# Mutating an antibody Fv against a DUF5666 protein

The target is a DUF5666 domain-containing protein from Pseudomonadota: MSLRSTAILVAALAIAAGTATAWAHHGWSWAEAEQMQLRGVVKQVQIAPPHPWLDVQTADDGLWRVELGNPSQTQRAGFVEGSAKPGDAVVATGNRSQDRAEKRMKAVQISVGGKTYDIYPERIRR

The starting binder is an antibody Fv: VH: QVQLQQSGAELVKPGASVKISCKASGYTFTYHEMNWVKQRPGKGLEWIGQINPGDGETNYNGKFKGKATLTADKSSSTAYMQFSSLTSEDSAVYFCARSYDDDDPFFDYWGQGTTLTVSS VL: DIQMTQTTSSLSASLGDRVSISCRASQDIDNQLNWYQQKPDGTVKLLIHYASYLHSGVPSRFSGSGFGTDYSLTITNLEQEDIATYFCQQSKEEPVTFGAGTKLEIK

Computed backbone of the complex, before any changes:
């Protein structure tokens, strides 16, 4: 009784309150507020602090560094070693650097290897 | 060569106001949040709050709301912390410190500290 | 607020020694634990972030370990320049909070 209802409500409230990764509420100081979508092929993946990342080769816009969340955030989204490999097609949604000469973005969502990973669920524009 | 240069020591009377500055160089000022930290002997280090210099948004430790006011001037790459209604409890060394990133907010560079003495 | 506890307030050691400084959080901080060094002149520098990752330019004789609530900083081959106070800090949630510090002296 309390477990079925309370756990669901607590989990939903905790996820909503746990979105109190308060840091994510403010966006990222170096990134634009407008979200964009990036498509390409994974060239390299690194799962390490301070942020896991992918290098993504686009067809006509060069090589981009796609940063995920910190290790805890990224793992919570289910993205782990082996989730992406060089050669995989990838779609990343996120916020690019304000320095337009820098091909770098903070991903809020990535789709790769047939799976979609919500890195910052609260930030995903629907 | 990231550098945070703070203003000099202050000696003030109870009830006064003071404004401490932190001039940043060696990086894009608006790309990193600036933090302020209080250090008193026996009380350790206390985070006061942070400011996003790009848009001026602030986030305070509840203990310091109404006591400290954080501002930033983009044109001079300078962050400020102002105290009002000073008491002897405000005597401390105050640091500015830069956050590495918004979701990895360890402080990768620190100012040299500013000593504030509140004495009647 | 998450409380950070450094039980040892001061520590004496000899040059060349290995020392460890403990830090405990009042709740799981998911390795979002940072170490800072404050020299006697008051200057503060980052040593380690995310529990065990050495900041750029920090000598390899510094290392960090731990998980959950229990963390430590280890210094091997202690040198004169390591005379300092060492603070842990959690950065998992606001307000970010610090341990009270451990002062390291050379005897």
């Amino acid at each position: 009784m309390s477990l079925r209802s309370t756990a669901i409500l607590v989990a939903a409230l905790a996820i909503a309150a746990g979105t109190a990764t308060a840091w994510a509420h403010h966006g990222w100081s170096w990134a634009e507020a407008e979200q964009m979508q990036l498509r390409g092929v994974v060239k390299q993946v690194q799962i390490a602090p301070p942020h896991p990342w992918l290098d993504v080769q686009t067809a006509d816009d060069g090589l981009w560094r796609v940063e995920l969340g910190n290790p805890s955030q990224t793992q919570r989204a289910g993205f782990v070693e082996g989730s992406a490999k060089p050669g995989d097609a990838v779609v990343a949604t996120g916020n690019r650097s304000q320095d337009r000469a820098e091909k770098r973005m903070k991903a809020v969502q990535i789709s790769v290897g047939g799976k979609t990973y919500d890195i910052y669920p609260e930030r995903i524009r629907r | 060569q990231v550098q945070l240069q703070q203003s000099g020591a202050e000696l003030v009377k109870p009830g006064a106001s003071v404004k401490i500055s932190c001039k940043a160089s060696g990086y894009t000022f608006t790309y990193h949040e600036m933090n302020w930290v209080k250090q008193r002997p026996g009380k350790g280090l206390e985070w006061i709050g942070q400011i996003n210099p790009g848009d001026g948004e602030t986030n305070y430790n509840g203990k310091f709301k109404g006591k400290a006011t954080l501002t930033a001037d983009k044109s001079s790459s300078t962050a400020y912390m102002q105290f009002s209604s000073l008491t002897s409890e405000d005597s401390a060394v105050y640091f500015c410190a830069r956050s590495y990133d918004d979701d990895d907010p360890f402080f990768d560079y620190w100012g040299q500290g500013t000593t504030l003495t509140v004495s009647s | 607020d998450i409380q950070m506890t450094q039980t040892t307030s001061s520590l004496s050691a000899s040059l060349g020694d290995r020392v460890s400084i403990s830090c405990r959080a009042s709740q799981d901080i998911d390795n979002q634990l940072n170490w800072y060094q404050q020299k006697p002149d008051g200057t503060v520098k980052l040593l380690i972030h995310y529990a065990s990752y050495l900041h750029s330019g920090v000598p390899s004789r510094f290392s960090g370990s731990g998980f959950g609530t229990d963390y430590s900083l280890t210094i091997t081959n202690l040198e004169q320049e390591d005379i300092a106070t060492y603070f842990c800090q959690q950065s998992k949630e606001e307000p970010v909070t610090f341990g009270a510090g451990t002062k390291l002296e050379i005897k």

Binder residues carry H: for the heavy chain or L: for the light chain, and target residues have no prefix. Numbering runs sequentially along each chain and follows no antibody scheme.

The site is mostly loops. One stretch, from A22 to A31, presents the tryptophans W23, W28 and W30 among polar groups, while another offers the rings of P49, P50 and H51. Strands supply the oppositely charged E67 and K106, and just beyond N70 come the helical residues P71, S72 and R76. All structures and binding effects here are model predictions, so experiments might show something different.

Each mutant is built on the incumbent, the best design up to that point.

1. With H:D101M and L:Y53F, predicted binding worsens. In CDR-H3, H:D101 forms a salt bridge with K106 and hydrogen bonds to W30 and H51. Methionine gives these up and simply rests against W28 and H51. Since either ring at L:53 touches P49, the lost polar contacts are the likelier cause, even though the aspartate sits near the like charge of E67. The starting design remains the incumbent.

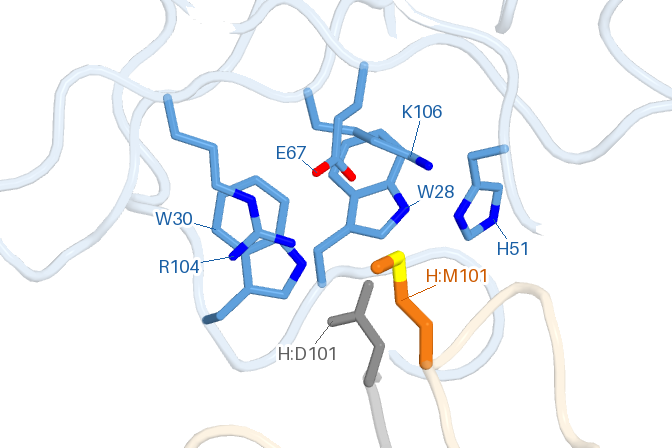
H:D101M among W28, W30, H51, E67 and K106, with the old side chain in gray, the new one in orange and target residues in blue. In every panel, a dashed line is a polar contact in that particular model; the description keeps to bonds found in a majority of the models.

2. Taken together, H:H32Y and L:E94K appear to disfavor binding strongly in the model. Beforehand, H:H32 in CDR-H1 only grazes S29, and L:E94 in CDR-L3 has no consistent partner on the target. The mutant cannot be placed reliably, so the contacts do not explain the loss. A bulkier ring or a reversed charge might disturb neighboring loops. Both mutations are dropped.

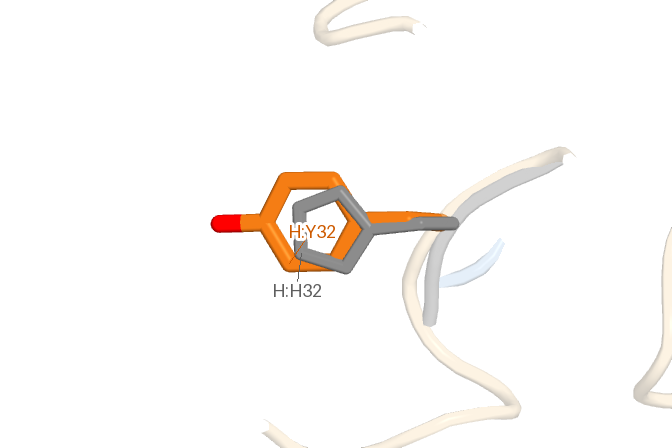
Close-up of H:H32Y, with no target residue near enough to draw.

3. Consider H:H32T with H:N52F. Relative to the incumbent, predicted affinity is sharply lowered. Both original residues just brush S29, and again the mutant has no trustworthy pose. This pair and the previous one both replace H:H32, which hints that the histidine supports the binding loops, but neither isolates it. The incumbent stays.

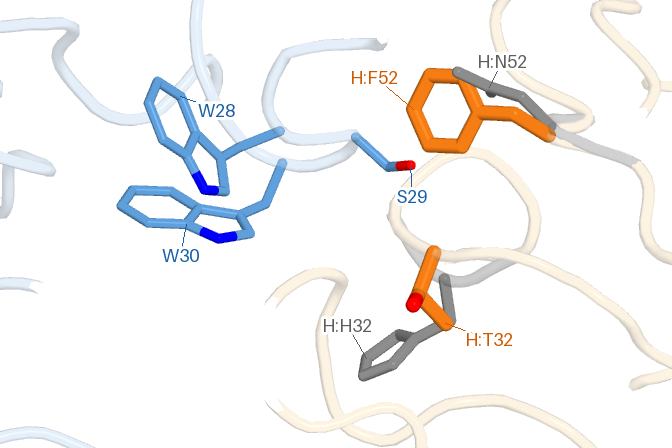
H:N52F and H:H32T overlaid on the earlier design's pose, beside W28, S29 and W30.

4. In the H:E57S mutant, modelled binding is about as strong as in the incumbent. This CDR-H2 glutamate only just reaches H26, and the shorter serine makes no lasting contact. So marginal a touch seems to contribute little, and the mutation is not kept.

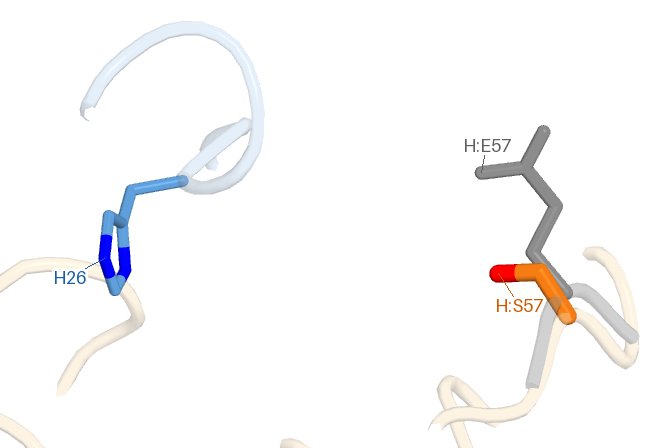
H:E57S next to H26.

5. Bearing H:D55R, the binder is predicted to bind more strongly. The aspartate in CDR-H2 has no stable target contact, whereas the longer arginine hydrogen bonds to the backbone of H26. CDR-H3 adjusts too: H:Y100 settles against H51, and H:D103 against W28 and Y120, while H:D101 loses its hydrogen bond to H51 and H:D104 leaves P50. The gain may come from the new bond, this rearrangement or both. This mutant becomes the incumbent.

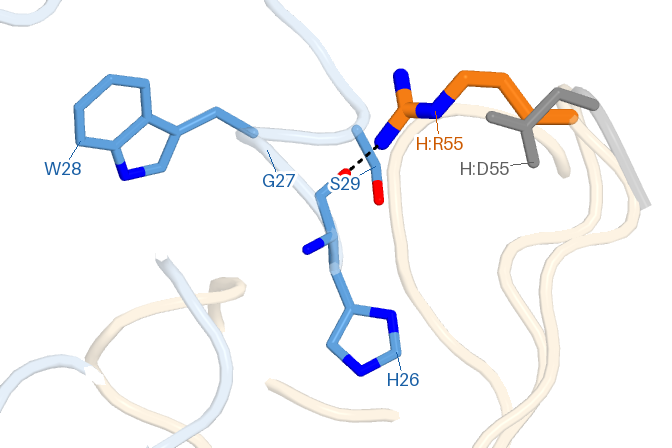
H:D55R alongside H26, G27, W28 and S29.

6. Computed binding with H:D104N holds roughly steady. The CDR-H3 aspartate lies against H51 and N70. Asparagine, whose amide can donate a hydrogen bond, instead meets P50 and bonds to its backbone. The pose also shifts: H:D101 trades its hydrogen bond with W30 for one with H51, and both it and H:Y100 lose their packing against H51. The gains and losses plausibly cancel, and the incumbent is unchanged.

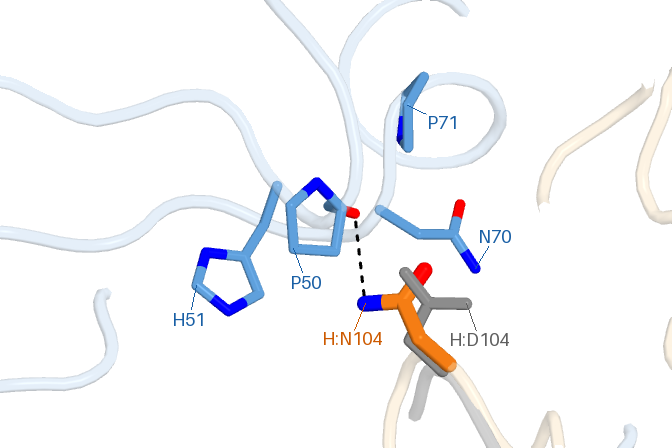
H:D104N with P50, H51, N70 and P71.

7. As a pair, L:Q32M and L:K92E appear to favor binding in the prediction. Glutamine at L:32 only skims N70 and S72, while the flexible methionine fits against both. Lysine at L:92 scarcely reaches T21, but glutamate forms a salt bridge with R76 and a hydrogen bond to S72. Its backbone and that of L:S91 also bond to W23.

Elsewhere, H:D103 adds a bond to the N70 backbone, while backbone hydrogen bonds between H:Y31 and D99 and between L:D30 and S72 drop out. An acid should suit the neighborhood of R76 better than a lysine does, though either mutation could drive the gain. Both are carried forward.

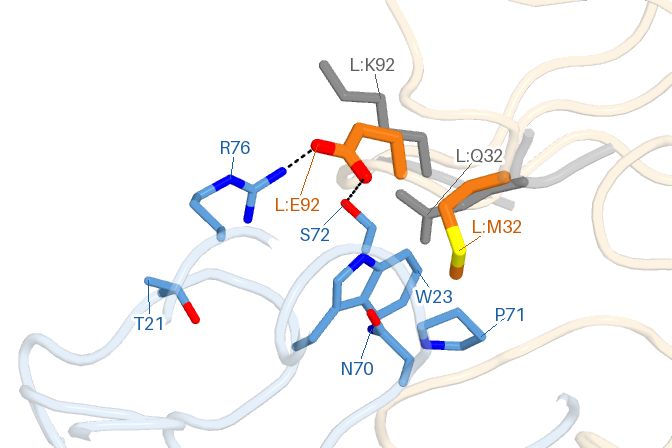
L:K92E and L:Q32M near T21, W23, N70, S72 and R76.

8. Consider H:Y31W, H:D103L and L:Y50S together. Expected affinity falls far below the incumbent's. H:D103 normally anchors a polar network, with a salt bridge to K106 and hydrogen bonds to H51, N70 and Y120. H:Y31 leans on W30 and Q98, and L:Y50 on P49 and P71. No dependable pose emerges for the mutant. Leucine's inability to make side-chain hydrogen bonds is a natural suspect, but losing the ring at L:50 or enlarging the one at H:31 could also matter. None of these is kept.

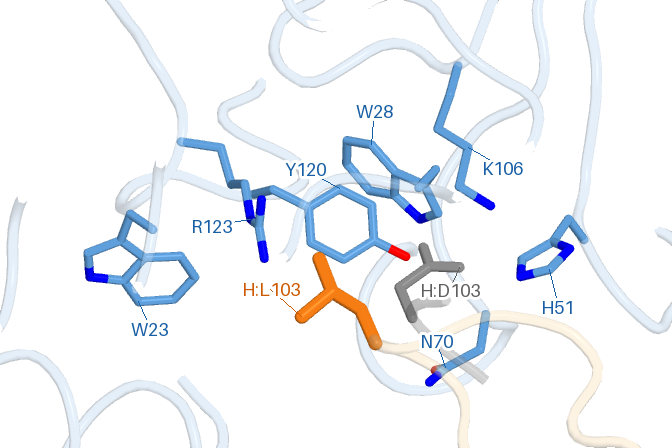
H:D103L surrounded by W28, H51, N70, K106 and Y120.

9. In the mutant combining H:E33A, H:D104N and L:D30S, predicted binding is stronger than in the incumbent. H:33 grazes S29 before and after. H:N104 again bonds to the P50 backbone, this time staying against N70. Serine at L:30 gives up the aspartate's hydrogen bond to S72 and retains only a faint touch. New contacts appear between H:N59 and H26 and between L:H49 and P49.

Each mutation removes a negative charge, which may ease repulsion or the cost of shedding water on a very acidic binding face. H:D104N was neutral alone in an earlier background, so the benefit may lie with its companions or with the combination. All three enter the incumbent.

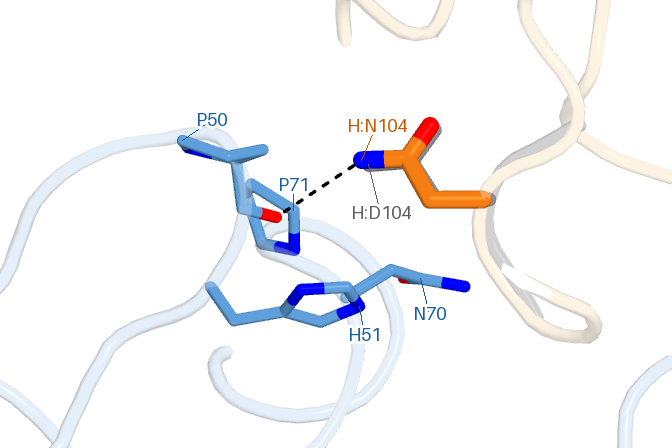
H:D104N in the triple mutant, beside P50, H51, N70 and P71.

10. Bearing L:S30L, the binder is expected to bind with essentially unchanged strength. Leucine extends from CDR-L1 to lie against S72 and R76, and L:M32 picks up P71. These extra contacts bring no clear reward, perhaps because serine and arginine offer a greasy side chain little to bury. L:S30 stays.

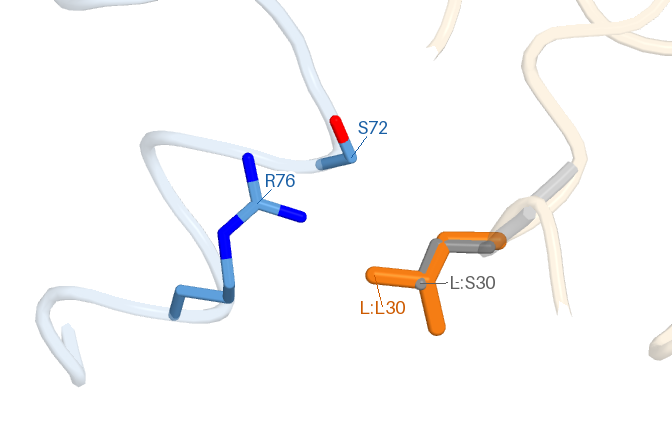
L:S30L beside S72 and R76.

11. Modelled binding with H:E57L holds at about the same level. Leucine sits against H26, which the glutamate hardly reaches. The backbone of H:T58 bonds to H26 and L:E94 bonds to H25, but H:N59 loses H26 and L:E94 loses A22. With glutamate, serine and leucine all faring alike, H:57 looks like a tolerant edge position. The incumbent is retained.

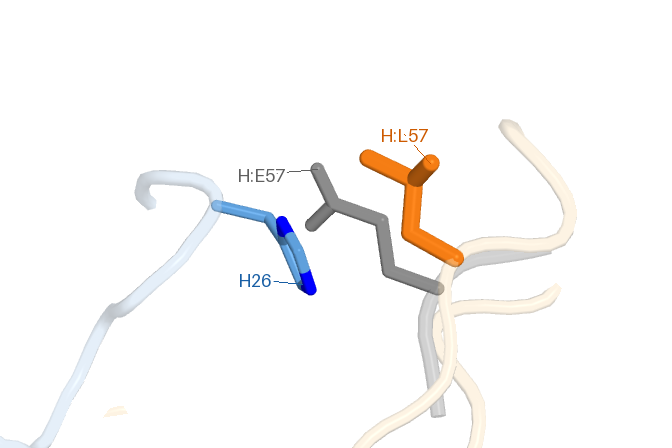
H:E57L next to H26.

12. Taken together, H:D102G and L:Y50V appear to disfavor binding heavily in the model. H:D102 nestles against W28 and S29 and hydrogen bonds to both the side chain and backbone of S29. Glycine loses all this, merely brushing H26 and G27, and may also loosen CDR-H3. Valine at L:50 still meets P49 and P71, although L:H49 parts from P49 and L:E94 from A22. The contacts point mainly to the glycine without clearing the valine. Both are discarded.

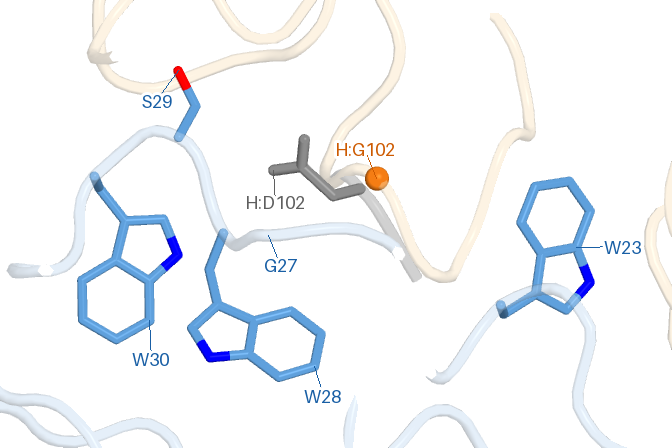
H:D102G with W23, G27, W28, S29 and W30.

13. Consider H:R55L with H:D103N. Computed affinity is greatly lowered relative to the incumbent. By now H:R55 only skirts W28, S29 and A31, and leucine there finds no regular partner. Asparagine at H:103 still hydrogen bonds to Y120 and, through its own backbone, to N70, and it adds a bond to W28. However, it loses the K106 salt bridge and the bonds to H51 and the N70 backbone.

H:P105 and L:S91 also let go of W23, and small gains in CDR-H2 do not compensate. Because asparagine is nearly the same shape as aspartate, the charge at H:103 probably matters, though removing the previously helpful arginine may share the blame. The incumbent stands.

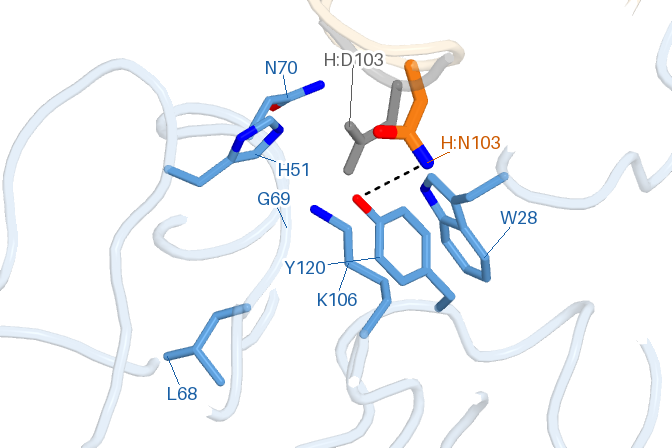
H:D103N among W28, H51, N70, K106 and Y120.

14. In the L:Y50W mutant, predicted binding is about as strong as in the incumbent. Tyrosine and tryptophan both rest on P49 and P71 from CDR-L2. Aromatic faces pair well with proline rings, and the smaller one apparently suffices. The tyrosine stays.

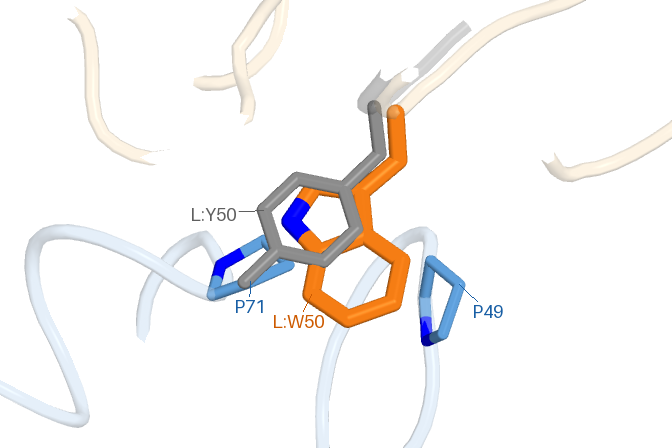
L:Y50W beside P49 and P71.

The best design overall is mutant 9, which carries H:E33A, H:D55R, H:D104N, L:D30S, L:Q32M and L:K92E. It is predicted to bind far better than the starting design, with a confidently modelled interface.

Its sequence is: VH: QVQLQQSGAELVKPGASVKISCKASGYTFTYHAMNWVKQRPGKGLEWIGQINPGRGETNYNGKFKGKATLTADKSSSTAYMQFSSLTSEDSAVYFCARSYDDDNPFFDYWGQGTTLTVSS VL: DIQMTQTTSSLSASLGDRVSISCRASQDISNMLNWYQQKPDGTVKLLIHYASYLHSGVPSRFSGSGFGTDYSLTITNLEQEDIATYFCQQSEEEPVTFGAGTKLEIK

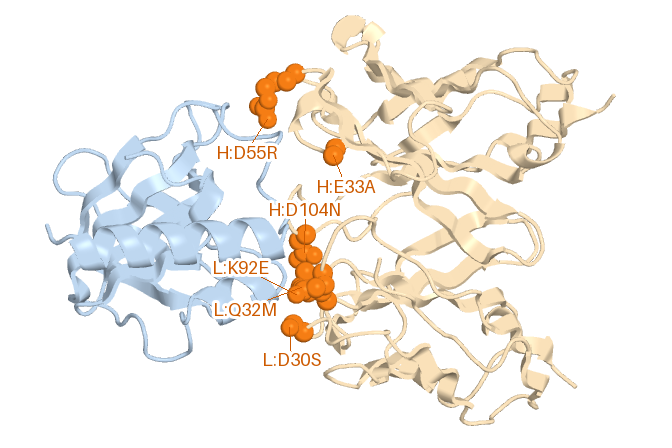
The final complex, with the target in pale blue, the binder in pale orange and side chains that differ from the start as orange spheres.

Against this target, the predictions favor a core of short acidic side chains in CDR-H3: H:D101 and H:D103 facing K106, and H:D102 bonding to S29. Every mutant that replaces one of them fares worse, although each carries other mutations too. Around this core, aromatic rings cover the target's prolines, with H:Y100 and H:F106 on P50 and either tyrosine or tryptophan at L:50 on P49 and P71.

Farther out, the predictions favor arginine at H:55, along with the pairing of methionine at L:32 against N70 and S72 with glutamate at L:92 opposite R76. Neutral residues at H:33, H:104 and L:30 help as a group, which suggests that acids are best reserved for positions with a well-placed partner. Extra hydrophobic contact at H:57 or L:30 earns no clear gain. The changes to avoid are stripping the core aspartates and, on less direct evidence, shrinking L:50, replacing H:H32, or introducing H:N52F or L:E94K.